Side-chain replacements in a minibinder against an N-acetyltransferase domain-containing protein

The starting design is a 93-residue helical minibinder that lays its first two helices against a patch of helices and loops on an N-acetyltransferase domain-containing protein from Pseudomonadota. All structures here are computed, and outcomes reflect predicted interface scores, not measured affinities.

Target sequence, possibly one domain of the protein: MPTELQFVWSGLDGLAPRDLYAMLKLRVDTFVVEQNCPYPELDGKDQDALHLRVLEDGELAAYLRVLPPVDDGPAQIGRVIVAPSHRGRKVGEKIMHEAIAHCRAHFPDRDIALSAQSHLKAFYGAFGFAPVSEEYVEDGIPHIDMRLAA

Starting binder sequence: SFEYIARTLEDLLEEAEDPQDAADIAFVSAQLYWGRIYEAADEGDDEGVREALERAIALTLRALRSGRYPEADVEELRRLLEEAIRVVEEHEQ

Structure prediction before any mutation:
């Protein structure tokens, strides 16, 4: 009976082939197909990233990527996605809470940064992220950089 | 990690028995090679650019022949490939 969400952290090499494919398909379906983003989805950063998958009954419900801090920089959250089948169920809030907790545990005293689509500013603001840049256009969509202080 | 991801997706594509599963894997794989074009161009690897472009085209055509993807999704991939060619032409200047 449990419909519990399972939070699974992994590096790239810890993903079985079908899990790696499912993750990449969700990213492509979201950013390339739904958002008509022509920019390359694979940016060379996945091999050094922490990948968070949210599973419900074995199905990929949500995903995000964390890039660990480099030098004095922040941890970076990106590629935040809730699968269409799981939208409207607060999964986005839950994956964000899990990611923030993980960053606090593994990268103490480091800020957390992200590049938000501007229309999601209030969503990220609810977790304490504050704007740190002017608005800019990336892939035809307005964005703003946001930061959660350590 | 390009080689690891590329090999993994290509192996899945070769193993796929369902034509729609194969088309979906091919479409995702095409996006991988799109990114490789930019990477190889930045490295000055002209042979790598050509190989990535050829593979991206082959994977796109496989997705198209299945009839799986809407015309709009195919046009997005075509635009990405055209932009990659333009980037390569500028790099070769």
């Amino acid at each position: 009976m449990p419909t519990e969400l399972q939070f699974v952290w992994s590096g790239l090499d810890g993903l079985a082939p079908r899990d790696l494919y499912a993750m990449l398909k969700l990213r492509v379906d979201t950013f390339v197909v739904e958002q008509n983003c022509p920019y390359p989805e694979l940016d060379g950063k996945d091999q050094d990233a922490l990948h968070l998958r949210v599973l419900e009954d074995g199905e990929l419900a949500a995903y995000l990527r964390v890039l660990p801090p480099v030098d004095d920089g922040p941890a970076q959250i990106g590629r935040v996605i809730v699968a269409p089948s799981h939208r409207g169920r607060k999964v986005g809030e839950k994956i964000m809470h899990e990611a923030i907790a993980h960053c606090r545990a593994h990268f103490p005293d480091r800020d957390i940064a992200l590049s938000a689509q501007s229309h999601l500013k209030a969503f990220y603001g609810a977790f304490g992220f504050a704007p740190v840049s002017e608005e800019y256009v990336e892939d035809g969509i307005p964005h703003i950089d946001m930061r959660l202080a350590a | 990690s390009f080689e690891y991801i590329a090999r993994t997706l290509e192996d899945l594509l070769e193993e796929a028995e369902d034509p729609q599963d194969a088309a979906d894997i091919a479409f995702v794989s095409a996006q991988l090679y799109w990114g490789r074009i930019y990477e190889a161009a930045d490295e000055g690897d002209d042979e790598g650019v050509r190989e990535a472009l050829e593979r991206a085209i082959a994977l796109t055509l496989r997705a198209l022949r299945s009839g799986r993807y809407p015309e709009a999704d195919v046009e997005e991939l075509r635009r990405l490939l055209e932009e990659a060619i333009r980037v390569v032409e500028e790099h070769e200047q």

Binder helix 1 meets target L12, P17, R18, L20 and Y21. Helix 2 shares target R18 and Y21, continues across L24, K25 and V28, and reaches loop residues P40 and L42. The contact is largely nonpolar, with a salt bridge from binder D21 to target R18. Each variant is made from and compared with the current lead, initially this design.

1. I5L alters a helix 1 isoleucine that rests against target L12. The variant is predicted to bind worse, and I5 stays. Leucine keeps that contact and adds target L20, so the contacts alone do not explain the loss. Isoleucine's branching may simply fit this spot better.

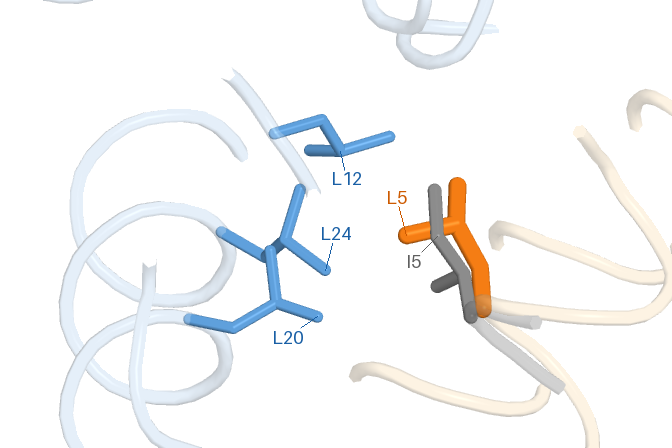
Binder I5L beside target L12, L20 and L24, with the old side chain gray, the new one orange and target residues blue. Each close-up shows one of several predicted models, with close polar atoms joined by dashes; some don't hold up in repeat predictions, and the text doesn't count them.

2. L12M replaces the binder leucine that lies against target P17, R18 and Y21. Predicted affinity falls sharply. The binder can no longer be placed reliably on the target, so new contacts cannot be assigned. Methionine is also hydrophobic, but its flexible, unbranched chain may fill this space less snugly.

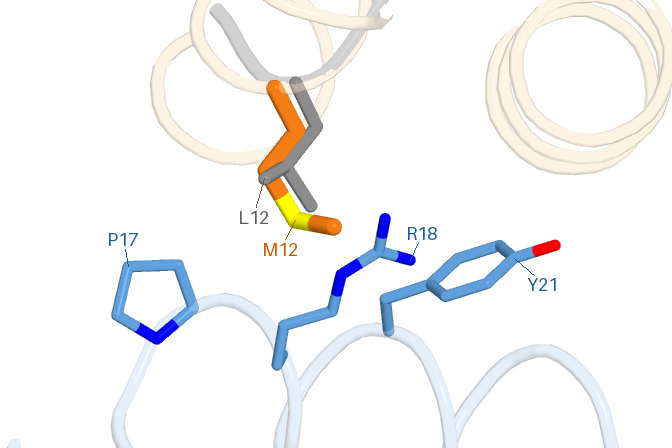
Binder L12M with target P17, R18 and Y21.

3. D21I and W34F come together in helix 2, where D21 pairs with target R18 and W34 has no consistent partner on the target. The result is a large predicted loss, with no dependable bound arrangement. Removal of the salt bridge is a plausible cause, although the two replacements are not separated.

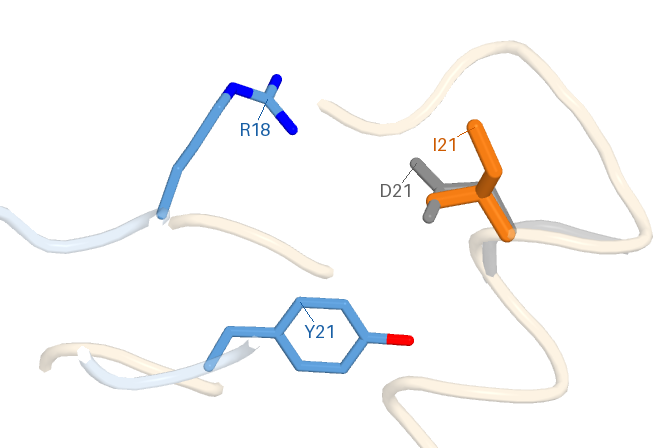
Binder D21I with target R18 and Y21.

4. Y4Q and I5V change neighbors in helix 1. Y4 grazes target L12, D13, L15 and L20, while I5 sits against target L12. The variant is far inferior by the score, and its placement is uncertain. Both replacements remove nonpolar surface, which may loosen this end of the helix, but neither can be blamed individually.

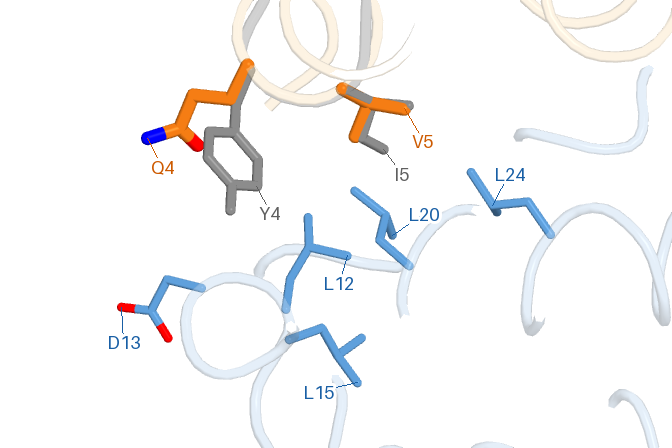
Binder Y4Q and I5V, overlaid on the current lead's pose, with target L12, D13, L15, L20 and L24.

5. L12P puts proline at the helix 1 position that contacts target P17, R18 and Y21. It is expected to hurt greatly, and no credible complex emerges. Proline lacks the backbone NH needed for helical hydrogen bonding and probably distorts the helix. Since helix-friendly methionine also fares badly, losing leucine's shape may matter too.

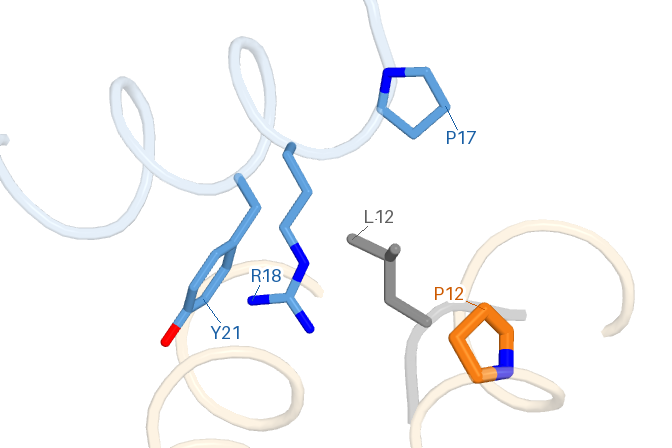
Binder L12P, overlaid on the current lead's pose, with target P17, R18 and Y21.

6. D24F exchanges a helix 2 aspartate lying against target K25 for an aromatic residue. The variant is predicted to bind much worse, and its contacts cannot be established. The ring may crowd the interface, and it offers no polar group to the nearby lysine.

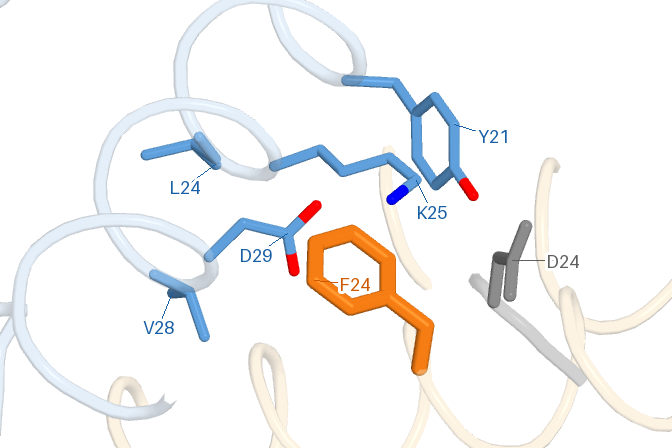
Binder D24F with target Y21, L24, K25, V28 and D29.

7. I25L and W34M both alter helix 2. I25 leans on target Y21, whereas W34 makes no regular contact. Predicted affinity drops steeply, leaving the binding mode unresolved. Moving the branch point at position 25 could spoil the fit against the tyrosine, or removing the tryptophan could unsettle the binder; the pair does not distinguish these causes.

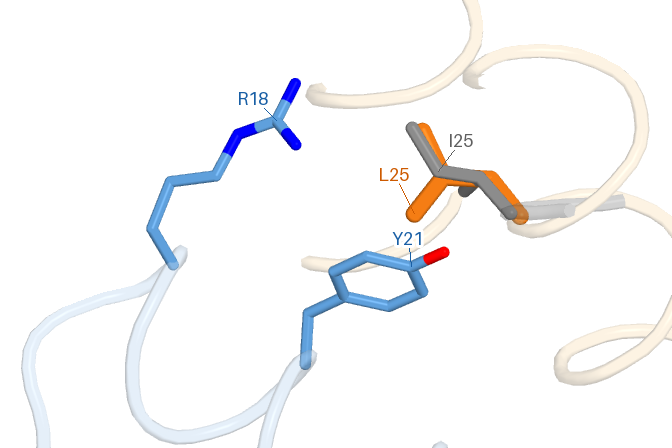
Binder I25L, overlaid on the current lead's pose, with target R18 and Y21.

8. G35N adds a side chain where helix 2 only brushes target P40 and L42. The variant is inferior by the score. Asparagine nevertheless packs against both residues and hydrogen-bonds to the backbone of target E41. These contacts do not account for the loss, though partly burying a polar amide may cost more than they return.

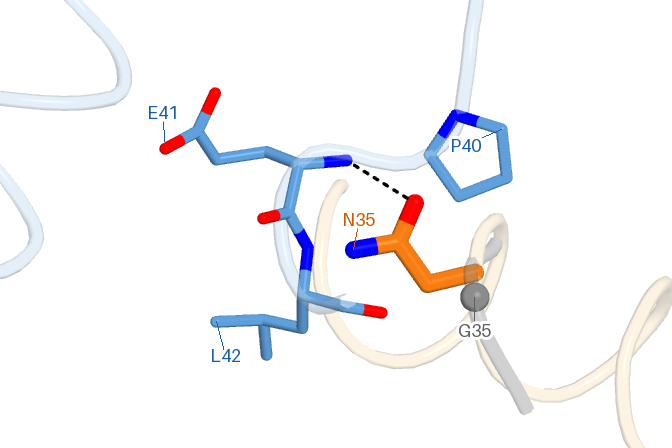
Binder G35N with target P40, E41 and L42.

9. T8Y enlarges the helix 1 threonine that sits against target P17 and L20. A large predicted loss follows, and the binder has no well-defined position. The likely problem is size, since a long, rigid tyrosine could hold the helix away from a surface that threonine already reaches.

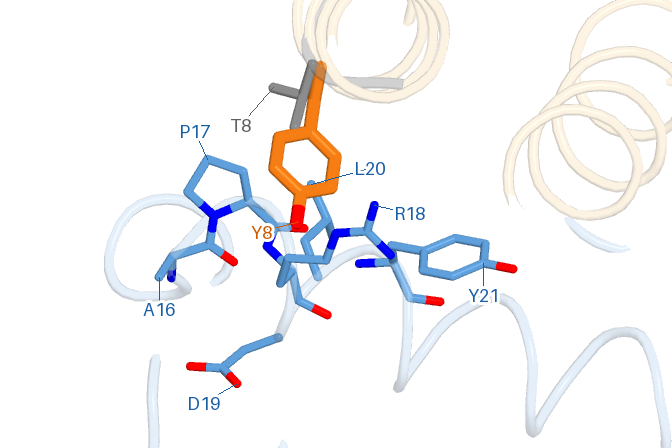
Binder T8Y, overlaid on the current lead's pose, with target residues A16 through Y21.

10. D24N converts the aspartate next to target K25 into its neutral amide. Predicted affinity is essentially unchanged, and the current lead keeps D24. Asparagine only skims target Y21 and K25. Elsewhere, binder F2 and I5 gain contact with target L42, while binder F27 leaves target V28. The negative charge appears dispensable, suggesting that D24F suffers more from bulk or lost polarity.

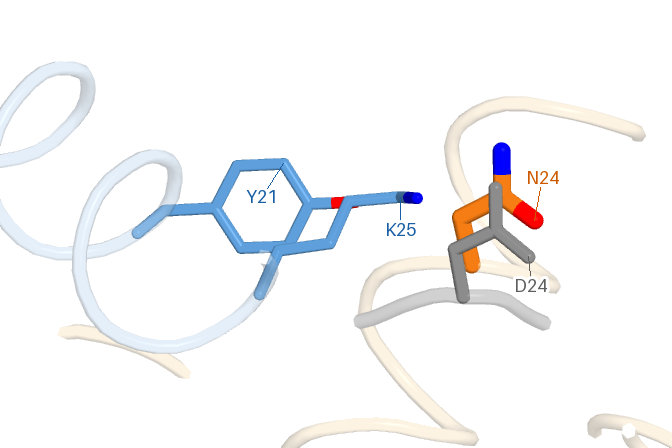
Binder D24N with target Y21 and K25.

11. L80M changes a helix 4 leucine that has no persistent contact with the target. The variant is about level by the score and is not carried forward. Methionine just reaches target P38, probably too lightly to matter.

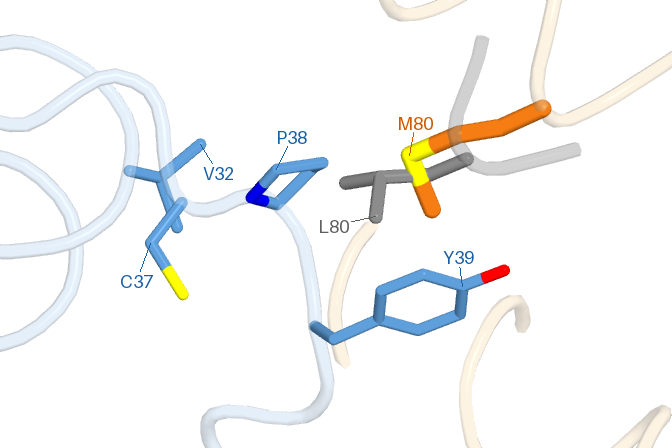
Binder L80M with target V32, C37, P38 and Y39.

12. V28L is combined with D73Y. Binder V28, in helix 2, nestles among target Y21, L24 and K25, while D73 in helix 4 has no stable target contact. The pair is expected to hurt severely, and it yields no trustworthy pose. Leucine may overfill the space that valine occupies, but an effect of D73Y cannot be excluded.

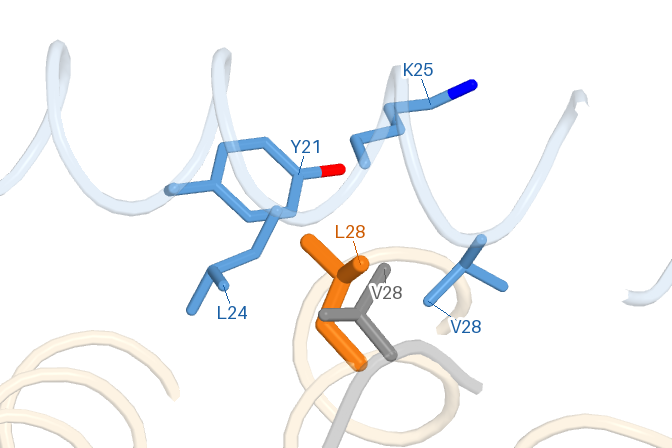
Binder V28L, overlaid on the current lead's pose, with target Y21, L24, K25 and V28.

13. Y4H and I5V replace the tyrosine that skirts target L12, D13, L15 and L20 and the isoleucine that meets target L12. The variant is predicted to bind far worse. Histidine keeps faint contacts with target L12, D13 and L20, and valine rests on target L20 instead of L12. The I5V shared with variant 4 is a reasonable suspect, but both variants also remove Y4.

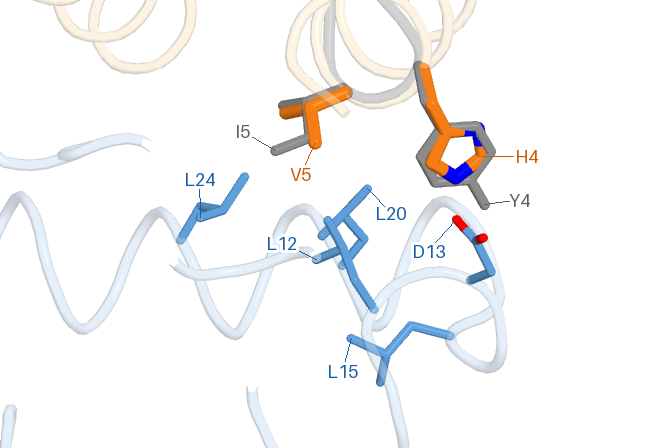
Binder Y4H and I5V with target L12, D13, L15, L20 and L24.

14. S1Y replaces the N-terminal serine, which touches target Q47 and makes a backbone hydrogen bond to it. Predicted affinity falls. Tyrosine lies against target G44 and Q47 without that bond; binder I5 also gains target L42, and binder F27 loses target V28. The latter shifts occur without penalty in variant 10, so the missing hydrogen bond is the likelier cause.

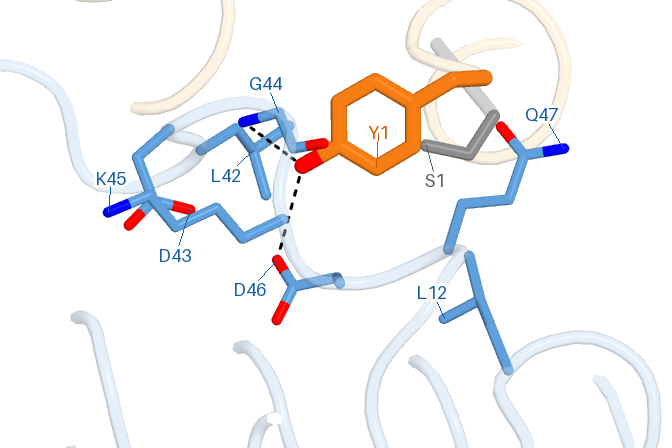
Binder S1Y with target L12 and residues L42 through Q47.

15. L9F and D21L alter a helix 1 leucine that contacts target Y21 and the helix 2 aspartate that bridges to target R18. Together they bring a large predicted loss, and the complex is too uncertain to interpret. Leucine cannot form the salt bridge, and phenylalanine may crowd the tyrosine. Either could be responsible.

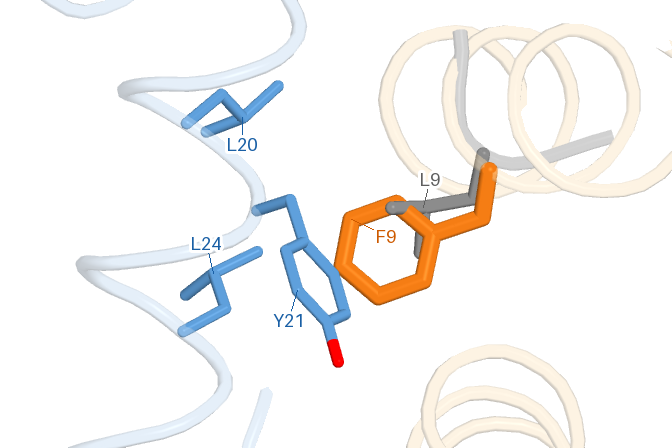
Binder L9F with target L20, Y21 and L24.

16. D21K, made alone, swaps the aspartate paired with target R18 for lysine. The variant is greatly inferior by the score, with no reliable placement. An attraction has probably become a repulsion between positive charges. Variants 3 and 15 are also consistent with a need for the acid here, although neither isolates its removal.

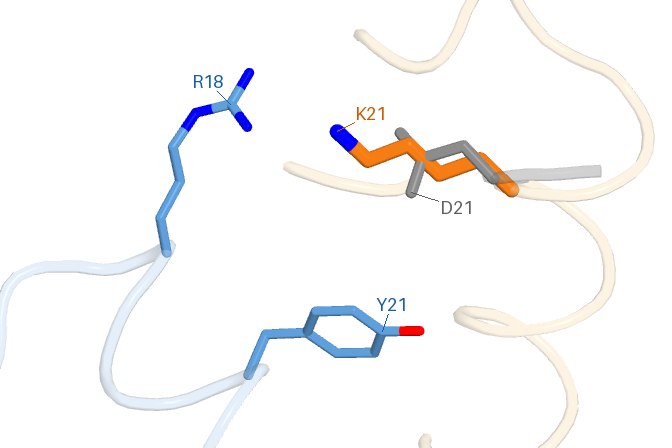
Binder D21K with target R18 and Y21.

17. T8I replaces the threonine against target P17 and L20 with isoleucine. The variant is predicted to bind better and becomes the current lead. Isoleucine contacts the same residues and retains threonine's beta branching, but has an ethyl group in place of the hydroxyl. It probably matches the nonpolar proline and leucine better while avoiding the bulk of tyrosine.

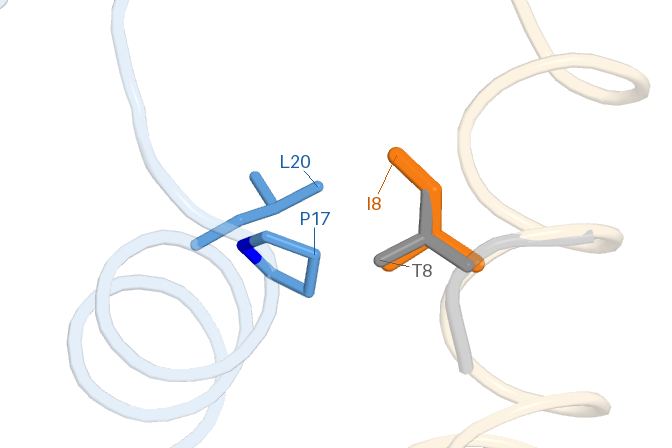
Binder T8I with target P17 and L20.

18. Q31M and E76I are added to the lead carrying T8I. Q31 in helix 2 lies against target V28, and E76 in helix 4 has no sustained target contact. Predicted affinity rises, and both replacements are kept. Methionine stays on target V28, while isoleucine lightly meets target V32, V33 and N36. Binder I5 gains target L42, whereas binder D24 and F27 lose target K25 and V28, respectively. Nonpolar side chains plausibly suit this valine-rich surface better, but the gain cannot be assigned to either one.

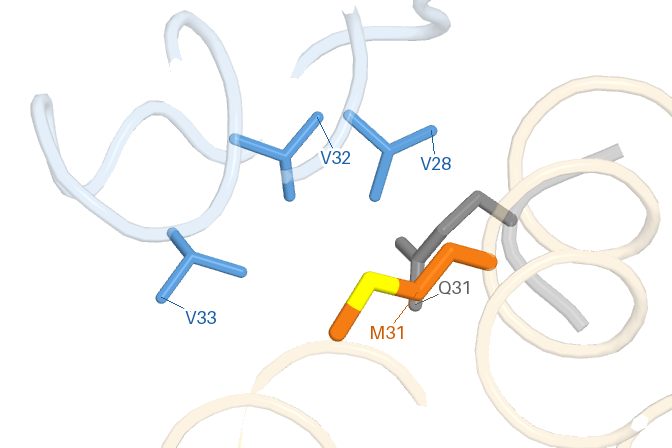
Binder Q31M with target V28, V32 and V33.

The best design overall is variant 18, which carries T8I, Q31M and E76I. It is far superior to the starting design by the score, and its interface is predicted with confidence.

Final binder sequence: SFEYIARILEDLLEEAEDPQDAADIAFVSAMLYWGRIYEAADEGDDEGVREALERAIALTLRALRSGRYPEADVEILRRLLEEAIRVVEEHEQ

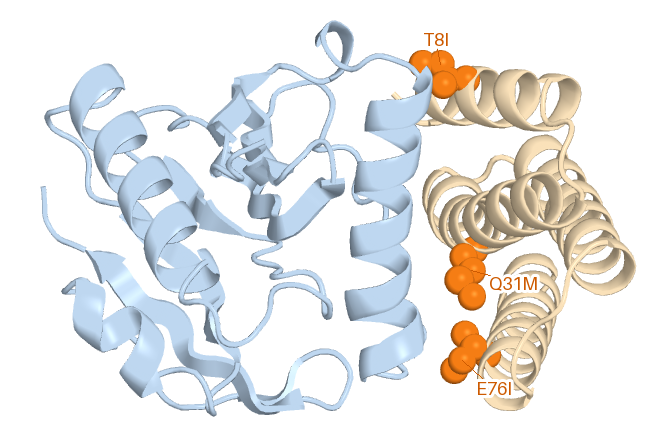
The whole final complex, with the target pale blue, the binder pale orange and the side chains changed by T8I, Q31M and E76I as orange spheres.

The predictions favor a closely fitted nonpolar surface around target Y21, supplied by binder L9, L12, I25 and V28, with an acid at binder position 21 facing target R18. They prefer a medium-sized, branched hydrophobic residue at position 8 against target P17 and L20, and the nonpolar combination of M31 and I76 toward target V28, V32 and V33. Around this core in the final model, binder Y4 and I5 cover target L12, and binder I5 and L32 meet target L42. Binder S1, F27 and W34 contact target Q47, V33 and Y39, respectively, and binder R79 hydrogen-bonds to target N36. In the starting design, asparagine at position 24 and methionine at 80 are tolerated without predicted benefit.

The predictions disfavor a positive charge at binder position 21, the aromatic residues tried at 1, 8 and 24, proline at 12, and asparagine in place of G35. Even the conservative I5L and L12M are expected to hurt, while the case for keeping binder Y4, L9, I25, V28 and W34 rests on contacts and paired replacements. Overall, the modelled site favors added nonpolar character where the shape already fits, and extra contacts alone do not ensure a predicted gain.